# Fitting a nanobody to the helices of an ESAT-6-like protein

The surface we want to cover is made of helices. It offers a small hydrophobic patch, acidic side chains beside a glycine, and a polar stretch rich in asparagine and glutamine. It belongs to an ESAT-6-like protein from Paenibacillus, and our binder is a nanobody.

Here is the target: MSGRIEVSPEELRRAAADIRSGSDYGGELVARMSQIIETLNAEWEGVSQQRFRTEAEETKAQLVNFIQMMNSMEQELMSIAARFAEADGQ

And here is the starting design: DVQLVESGGGLVQAGGSLRVSCAASGRGFSVYNIGWFRQAPGKEREFVAAIHGLLDSTYYADSVKGRFTISRDSAKNTVYLQMNSLKPEDTAVYYCAASRLFNEDGRLLPSQINYWGQGTQVTVSS

The predicted pose of the binder on its target:
């Protein structure tokens, strides 16, 4: 009940929901970044465009990895919450 | 929450083609990796194909490589499985599946699936 004693299943589920909301927002940003890159590729040529595309693709891959880490954290928190709820029900 | 509705199943002769569709509703479609599993009578549900939600990279089971193609129409929130050169052993119920996680090899595991569709029957006659 108090933060001094232990974390409740409800608190864990709330933290997981916050992480999920963050990763959903991150996914939207990646989608927008992809759209912008495609638009610029249609209108931009040269060595600078090639360098930008390479760096943008690397950045996108890093963001996707970060989003996947957030999804793993959400799933782990939900698993922990389920174990705590099960123990309390006994 | 995400809901998945499959359509496009049916009866087709061996060597023929069929396209099944998975329409998603709900938020976060782009974050979910979408895949297809199939289950023949008396067998376990097996992985067929997947498309990465954010990268659009595609992955296939060895048994369907070169014959099946997974693709996505983001404007319609729909994933397609084009099945060519169909064989009687492709007969199964095909399930659409959504997961926020991927394995290293691009496969989805049944234990990782957050949402399943209801399934659509594909029957390939000899």
């Amino acid at each position: 009940m108090s933060g001094r004693i232990e974390v409740s299943p409800e608190e864990l589920r709330r933290a997981a929901a916050d992480i999920r909301s963050g990763s959903d927002y991150g996914g939207e940003l990646v989608a927008r970044m992809s759209q912008i890159i495609e638009t610029l590729n249609a209108e931009w040529e040269g060595v600078s465009q090639q360098r930008f595309r390479t760096e943008a693709e690397e950045t996108k891959a890093q963001l996707v990895n970060f989003i996947q880490m957030m999804n793993s954290m959400e799933q782990e928190l939900m698993s922990i919450a389920a174990r705590f709820a099960e123990a309390d029900g006994q | 929450d995400v809901q998945l509705v499959e359509s496009g199943g049916g009866l087709v002769q061996a060597g023929g083609s069929l396209r099944v569709s998975c329409a998603a509703s709900g938020r976060g479609f782009s974050v979910y990796n979408i895949g297809w599993f199939r289950q023949a009578p008396g067998k376990e549900r097996e992985f067929v194909a997947a498309i990465h939600g954010l990268l659009d990279s595609t992955y296939y089971a060895d048994s369907v490589k070169g014959r099946f193609t997974i693709s996505r129409d983001s404007a319609k929130n729909t994933v397609y499985l084009q099945m060519n050169s169909l064989k009687p052993e492709d007969t199964a119920v095909y399930y659409c599946a959504a997961s926020r996680l991927f394995n290293e090899d691009g496969r989805l595991l049944p234990s990782q699936i957050n949402y399943w569709g209801q399934g659509t029957q594909v029957t390939v006659s000899s």

Numbering runs sequentially along each chain, without an antibody scheme. Every structure and change in binding is computed, and none is confirmed by measurement.

At the start, binder Y32 in CDR1 and Y115 in CDR3 hydrogen-bond to target R20. CDR2 places L54 and L55 on the hydrophobic patch around target V64. In CDR3, R100 forms salt bridges with target D24 and E74, while L101 rests against target N71, S72 and Q75.

## Round 1: Y32E+R100Y+L101N

We try Y32E+R100Y+L101N, and predicted binding drops sharply. No reliable pose emerges, so we can only infer why. Tyrosine cannot replace the salt bridges of R100, and asparagine lacks the hydrophobic surface of L101.

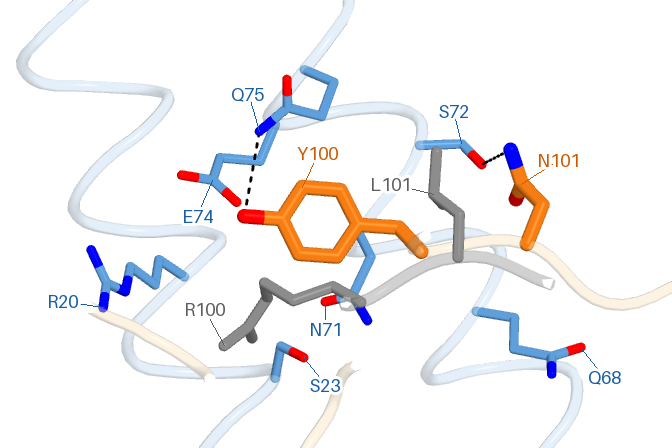
R100Y and L101N near target R20, N71 and E74, with old side chains gray, new ones orange and target residues blue. Dashes in these pictures mark polar contacts in a single prediction; the text follows the consensus of the predictions, so the two can differ.

## Round 2: R100N+F102Y+Y115R

The R100N+F102Y+Y115R variant is predicted to bind less tightly than the starting design, and its placement is uncertain. F102 only grazes target Q68, so the well-connected R100 looks the likelier loss, though these CDR3 mutations cannot be separated.

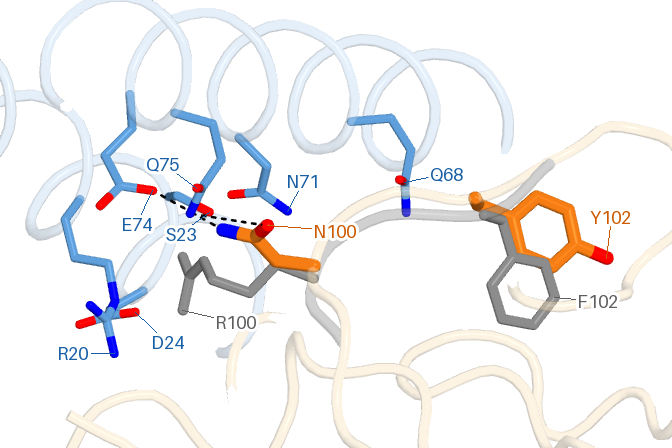
R100N and F102Y near target D24, Q68 and E74.

## Round 3: Y32I

Y32I leaves modelled binding about as it is. Isoleucine finds no lasting contact, and target R20 loses its hydrogen bonds to binder positions 32 and 115. R100 gains packing against R20 but loses its bridge to target E74. The lost contacts seem dispensable. We keep the starting design.

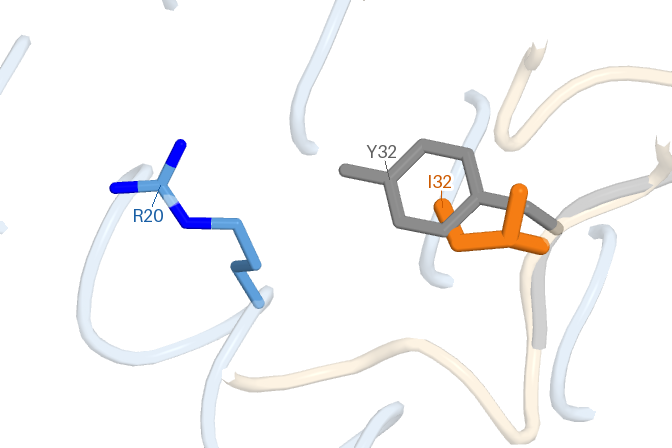
Y32I beside target R20.

## Round 4: V31Q+F102T+R107A

We try V31Q+F102T+R107A, and predicted binding rises. In CDR1, Q31 packs against target D24, which valine only brushes. In CDR3, T102 makes a backbone hydrogen bond to target Q68, L101 gains packing there, and position 107 stays out of contact.

A closer fit to these polar residues may outweigh the contacts that L54 loses with target V30 and Y115 with target R20. All three mutations carry forward.

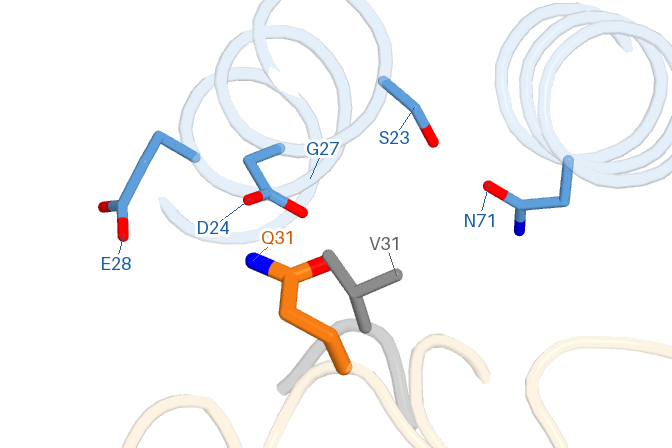
V31Q among target S23, D24 and N71.

## Round 5: L55F+L101K+T102V

The L55F+L101K+T102V variant is expected to bind far less tightly than the best design so far. We have no trustworthy pose, but phenylalanine may crowd target V64, and lysine brings a charge where L101 lies against the helix.

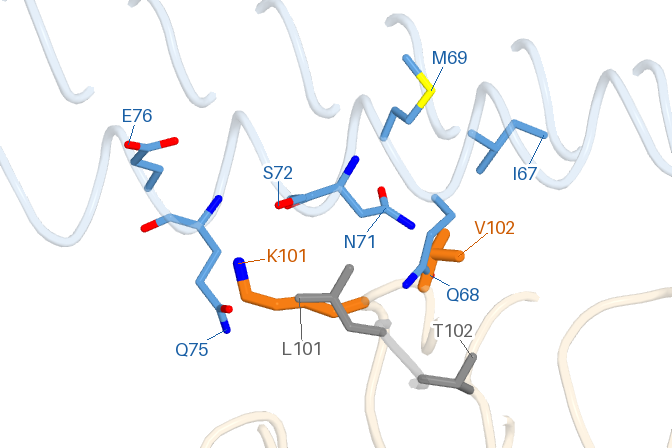
L101K and T102V, laid onto the earlier pose, near target Q68, N71 and S72.

## Round 6: Y32N+L55N+R100G

Y32N+L55N+R100G greatly weakens predicted binding and leaves the pose unresolved. Asparagine is a poor match for hydrophobic target V64, and glycine removes the side chain that reaches target S23, D24 and N71. Either could contribute.

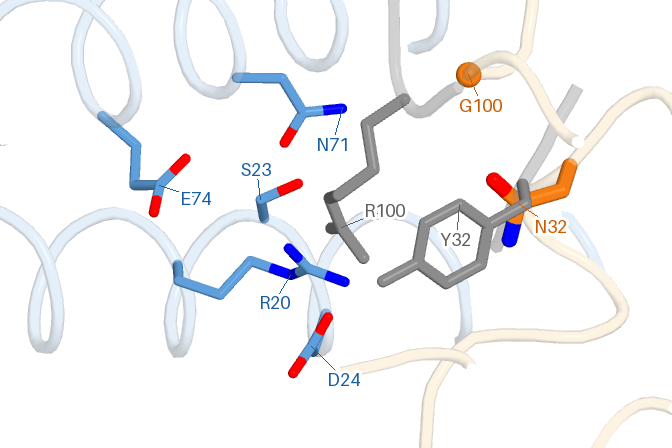
R100G and Y32N near target R20, D24 and N71.

## Round 7: L54P+R100V+L101F

With L54P+R100V+L101F, computed binding falls steeply, and the new contacts cannot be read reliably. Proline may distort CDR2 where L54 meets target G27, V64 and I67, while valine cannot pair with target D24.

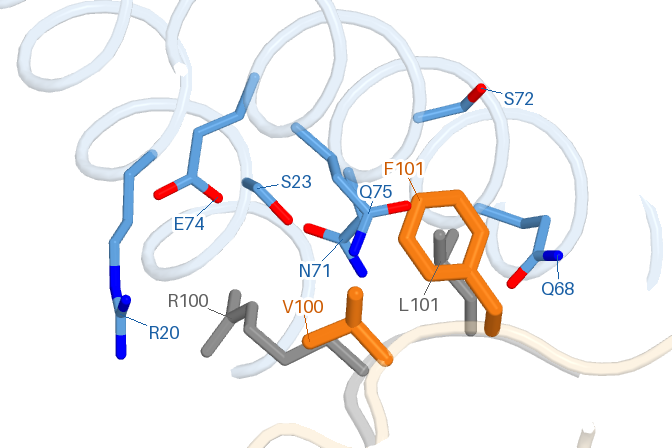
R100V and L101F, laid onto the earlier pose, near target S23, N71 and Q75.

## Round 8: S30Y

The S30Y variant is predicted to bind more tightly than the best design so far. Serine makes no lasting contact, whereas tyrosine lies against target G27 and E28. Glycine has no side chain, which plausibly leaves room for the ring.

The pose also shifts. Binder Q31 gains hydrogen bonds to target S23 and D24, while CDR3 gives up some contacts with S23 and N71, so the benefit may extend beyond the ring itself. We keep S30Y.

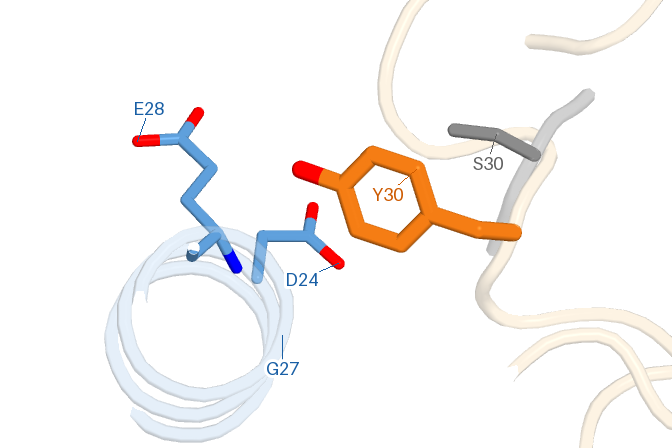
S30Y beside target D24, G27 and E28.

## Round 9: Y30S+L54K+T102N

Y30S+L54K+T102N strongly weakens modelled binding, with no dependable pose. We remove the new ring, put a charge where L54 meets target V30, V64 and I67, and replace a threonine that now rests on target N71. Each is a possible cost.

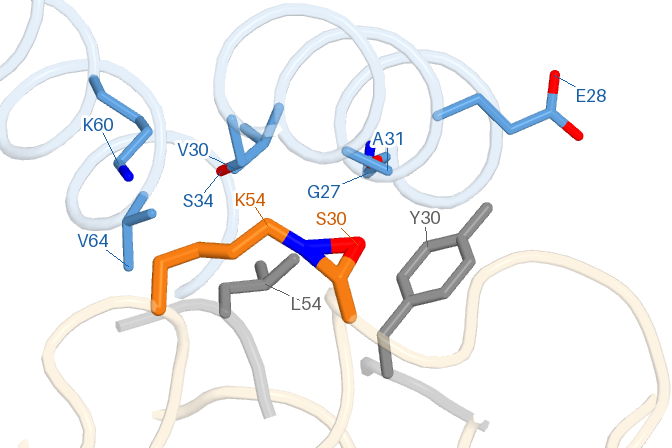
L54K and Y30S near target G27, E28, V30 and V64.

## Round 10: Y30S+Q31V+T102F

We try Y30S+Q31V+T102F, and predicted binding plunges. These are the starting residues again: serine and valine only skim the target, and phenylalanine loses the packing against target N71. R100 recovers bonds to target S23, N71 and E74, which apparently cannot compensate.

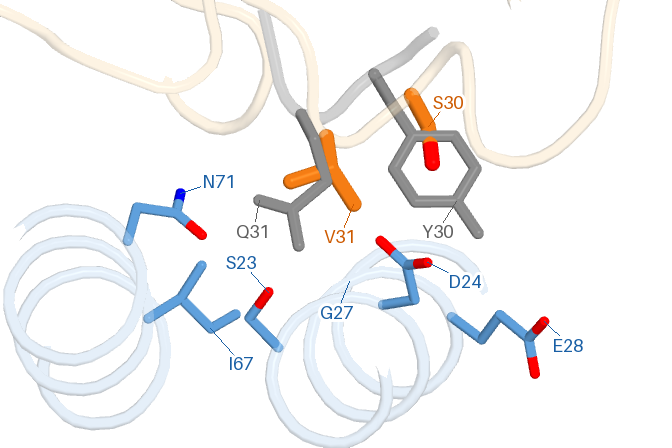
Q31V and Y30S near target S23, D24 and G27.

## Round 11: Q31Y

The Q31Y variant is predicted to bind far less tightly than the best design so far. Yet tyrosine makes contacts, packing against target D24, G27 and E28 and hydrogen-bonding to E28 and the D24 backbone. What disappears is glutamine's network with target S23, D24 and N71. That compact amide link seems worth more than added bulk.

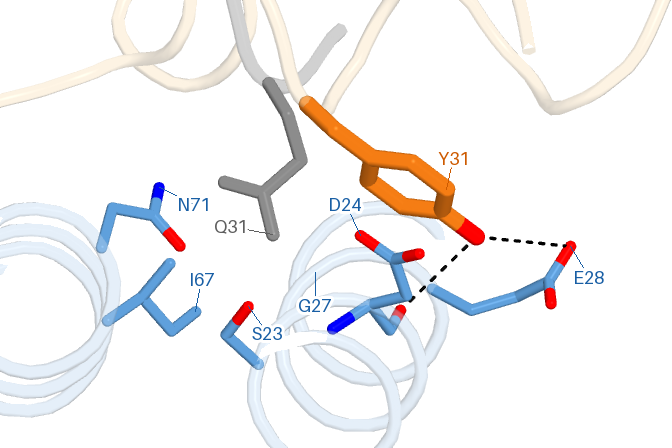
Q31Y among target S23, D24, E28 and N71.

## Round 12: L101Q

L101Q greatly weakens computed binding. Leucine packs against target Q68 and makes a backbone hydrogen bond to target N71; glutamine holds neither. Binder N103 also loses its backbone bond to target S72, suggesting that leucine helps seat this stretch of CDR3.

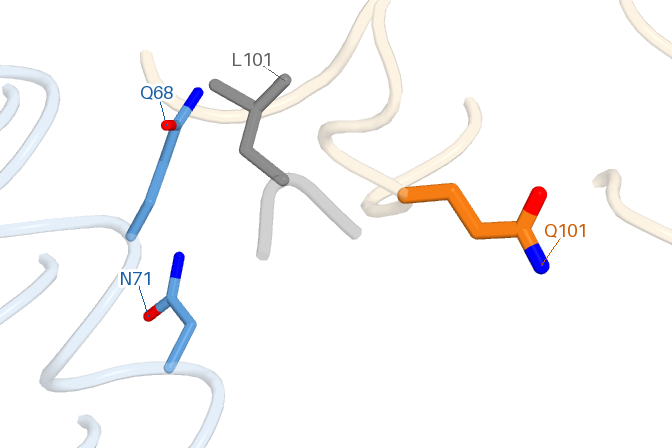
L101Q beside target Q68 and N71.

## Round 13: Y30R+Y32R+L101E

We try Y30R+Y32R+L101E, and modelled binding drops heavily, leaving no clear pose. Two packing residues become charged, and the arginine at binder position 32 may repel target R20.

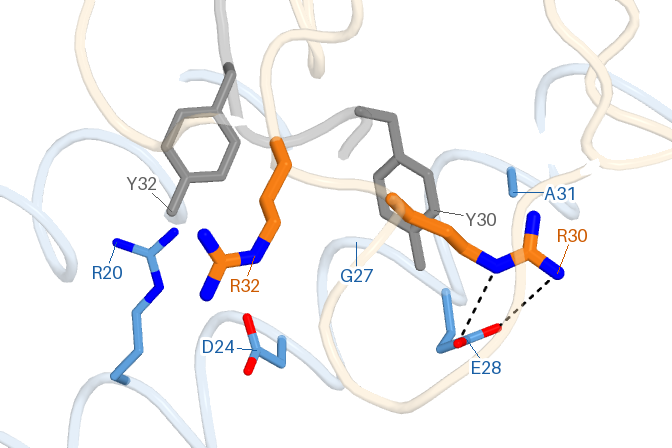
Y30R and Y32R near target R20, G27 and E28.

## Round 14: Y32K+L101K+Y115M

The Y32K+L101K+Y115M variant is expected to bind much less tightly than the best design so far, and cannot be placed with confidence. Y115 hardly reaches target R20, so the likelier causes are losing L101 and bringing a positive charge near R20.

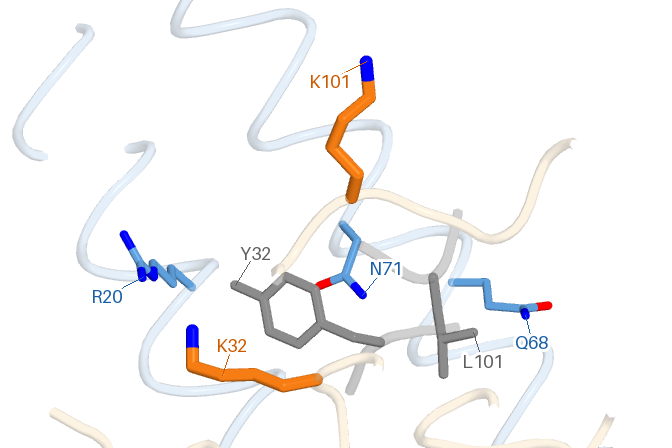
Y32K and L101K near target R20, Q68 and N71.

## Round 15: L54V+L101R+N103L

L54V+L101R+N103L severely weakens predicted binding, and the pose is again uncertain. Valine may be too short for the hydrophobic patch, while the CDR3 mutations may unsettle contacts with target Q68, M69, N71 and S72.

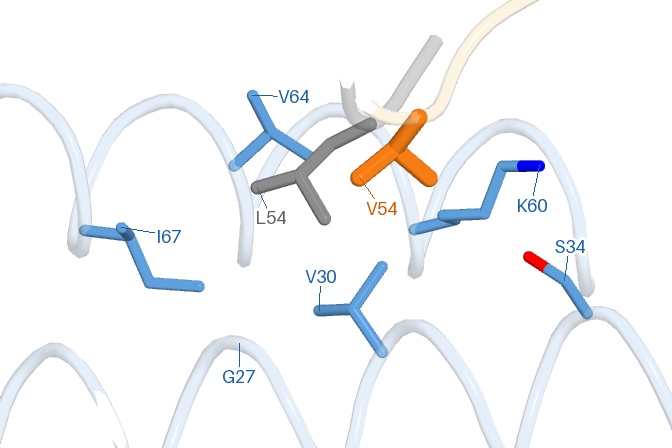
L54V, laid onto the earlier pose, near target V30, V64 and I67.

## Round 16: Y30V

We try Y30V, and predicted binding drops. Valine only grazes target G27, E28 and A31, so hydrophobicity without the ring's reach appears insufficient. CDR3 trades contacts around target N71 and S72, and binder H52 loses its hydrogen bond to target Q68.

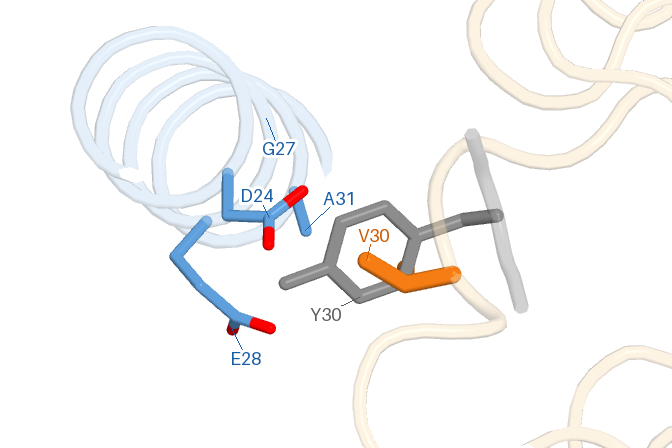
Y30V beside target G27, E28 and A31.

## Round 17: G28H+L55M+Q112N

The G28H+L55M+Q112N variant is predicted to bind more tightly than the best design so far. In CDR1, where glycine has no stable contact, histidine packs against target D24 and E28 and hydrogen-bonds to E28. In CDR2, the longer, flexible methionine keeps target V64 and also reaches K60 and A61.

Binder position 112 stays out of contact, while N103 gains packing and a hydrogen bond with target Q68. The wider footprint probably helps, though no single mutation can take the credit. We keep all three.

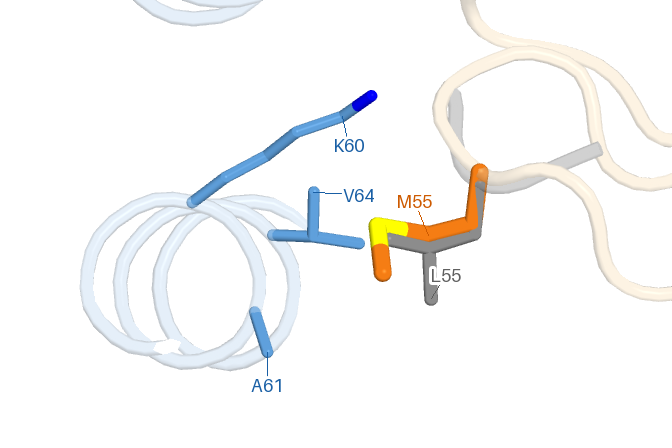
L55M beside target K60, A61 and V64.

## What this target wants from a binder

The best design overall carries G28H+S30Y+V31Q+L55M+F102T+R107A+Q112N. Its interface is modelled with confidence, and it is predicted to bind far more tightly than the start.

Here is its sequence: DVQLVESGGGLVQAGGSLRVSCAASGRHFYQYNIGWFRQAPGKEREFVAAIHGLMDSTYYADSVKGRFTISRDSAKNTVYLQMNSLKPEDTAVYYCAASRLTNEDGALLPSNINYWGQGTQVTVSS

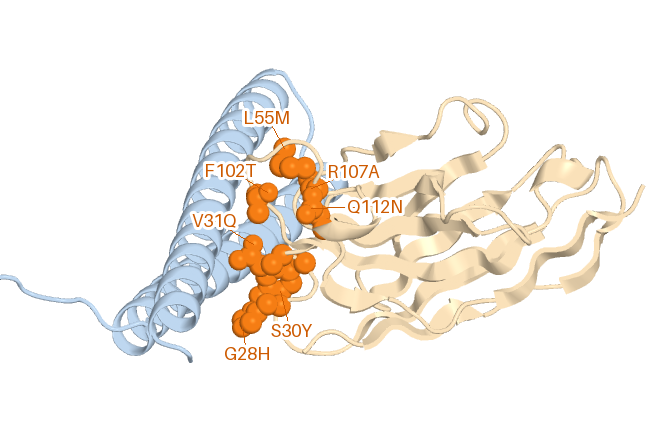
The final complex, with the target pale blue, the binder pale orange and changed side chains as orange spheres.

In CDR1, the predictions favor tyrosine at 30 over target G27 and E28, and glutamine at 31 linking target S23, D24 and N71. In CDR3, they favor leucine at 101 against target Q68. Single mutations support each of these choices.

With less certainty, because the evidence comes from combined mutations, they favor leucine at 54 and methionine at 55 on the hydrophobic patch, histidine at 28 beside the target's acids, and arginine at 100 paired with target D24. Small polar residues at 102 and 103 appear to suit the polar stretch, and position 32 tolerates isoleucine.

The predictions argue against shrinking position 30, putting a bulky ring at 31, or making 101 polar or charged. Every combination that replaces L54 or R100 also fares worse, so both are best retained while the footprint grows at its edges.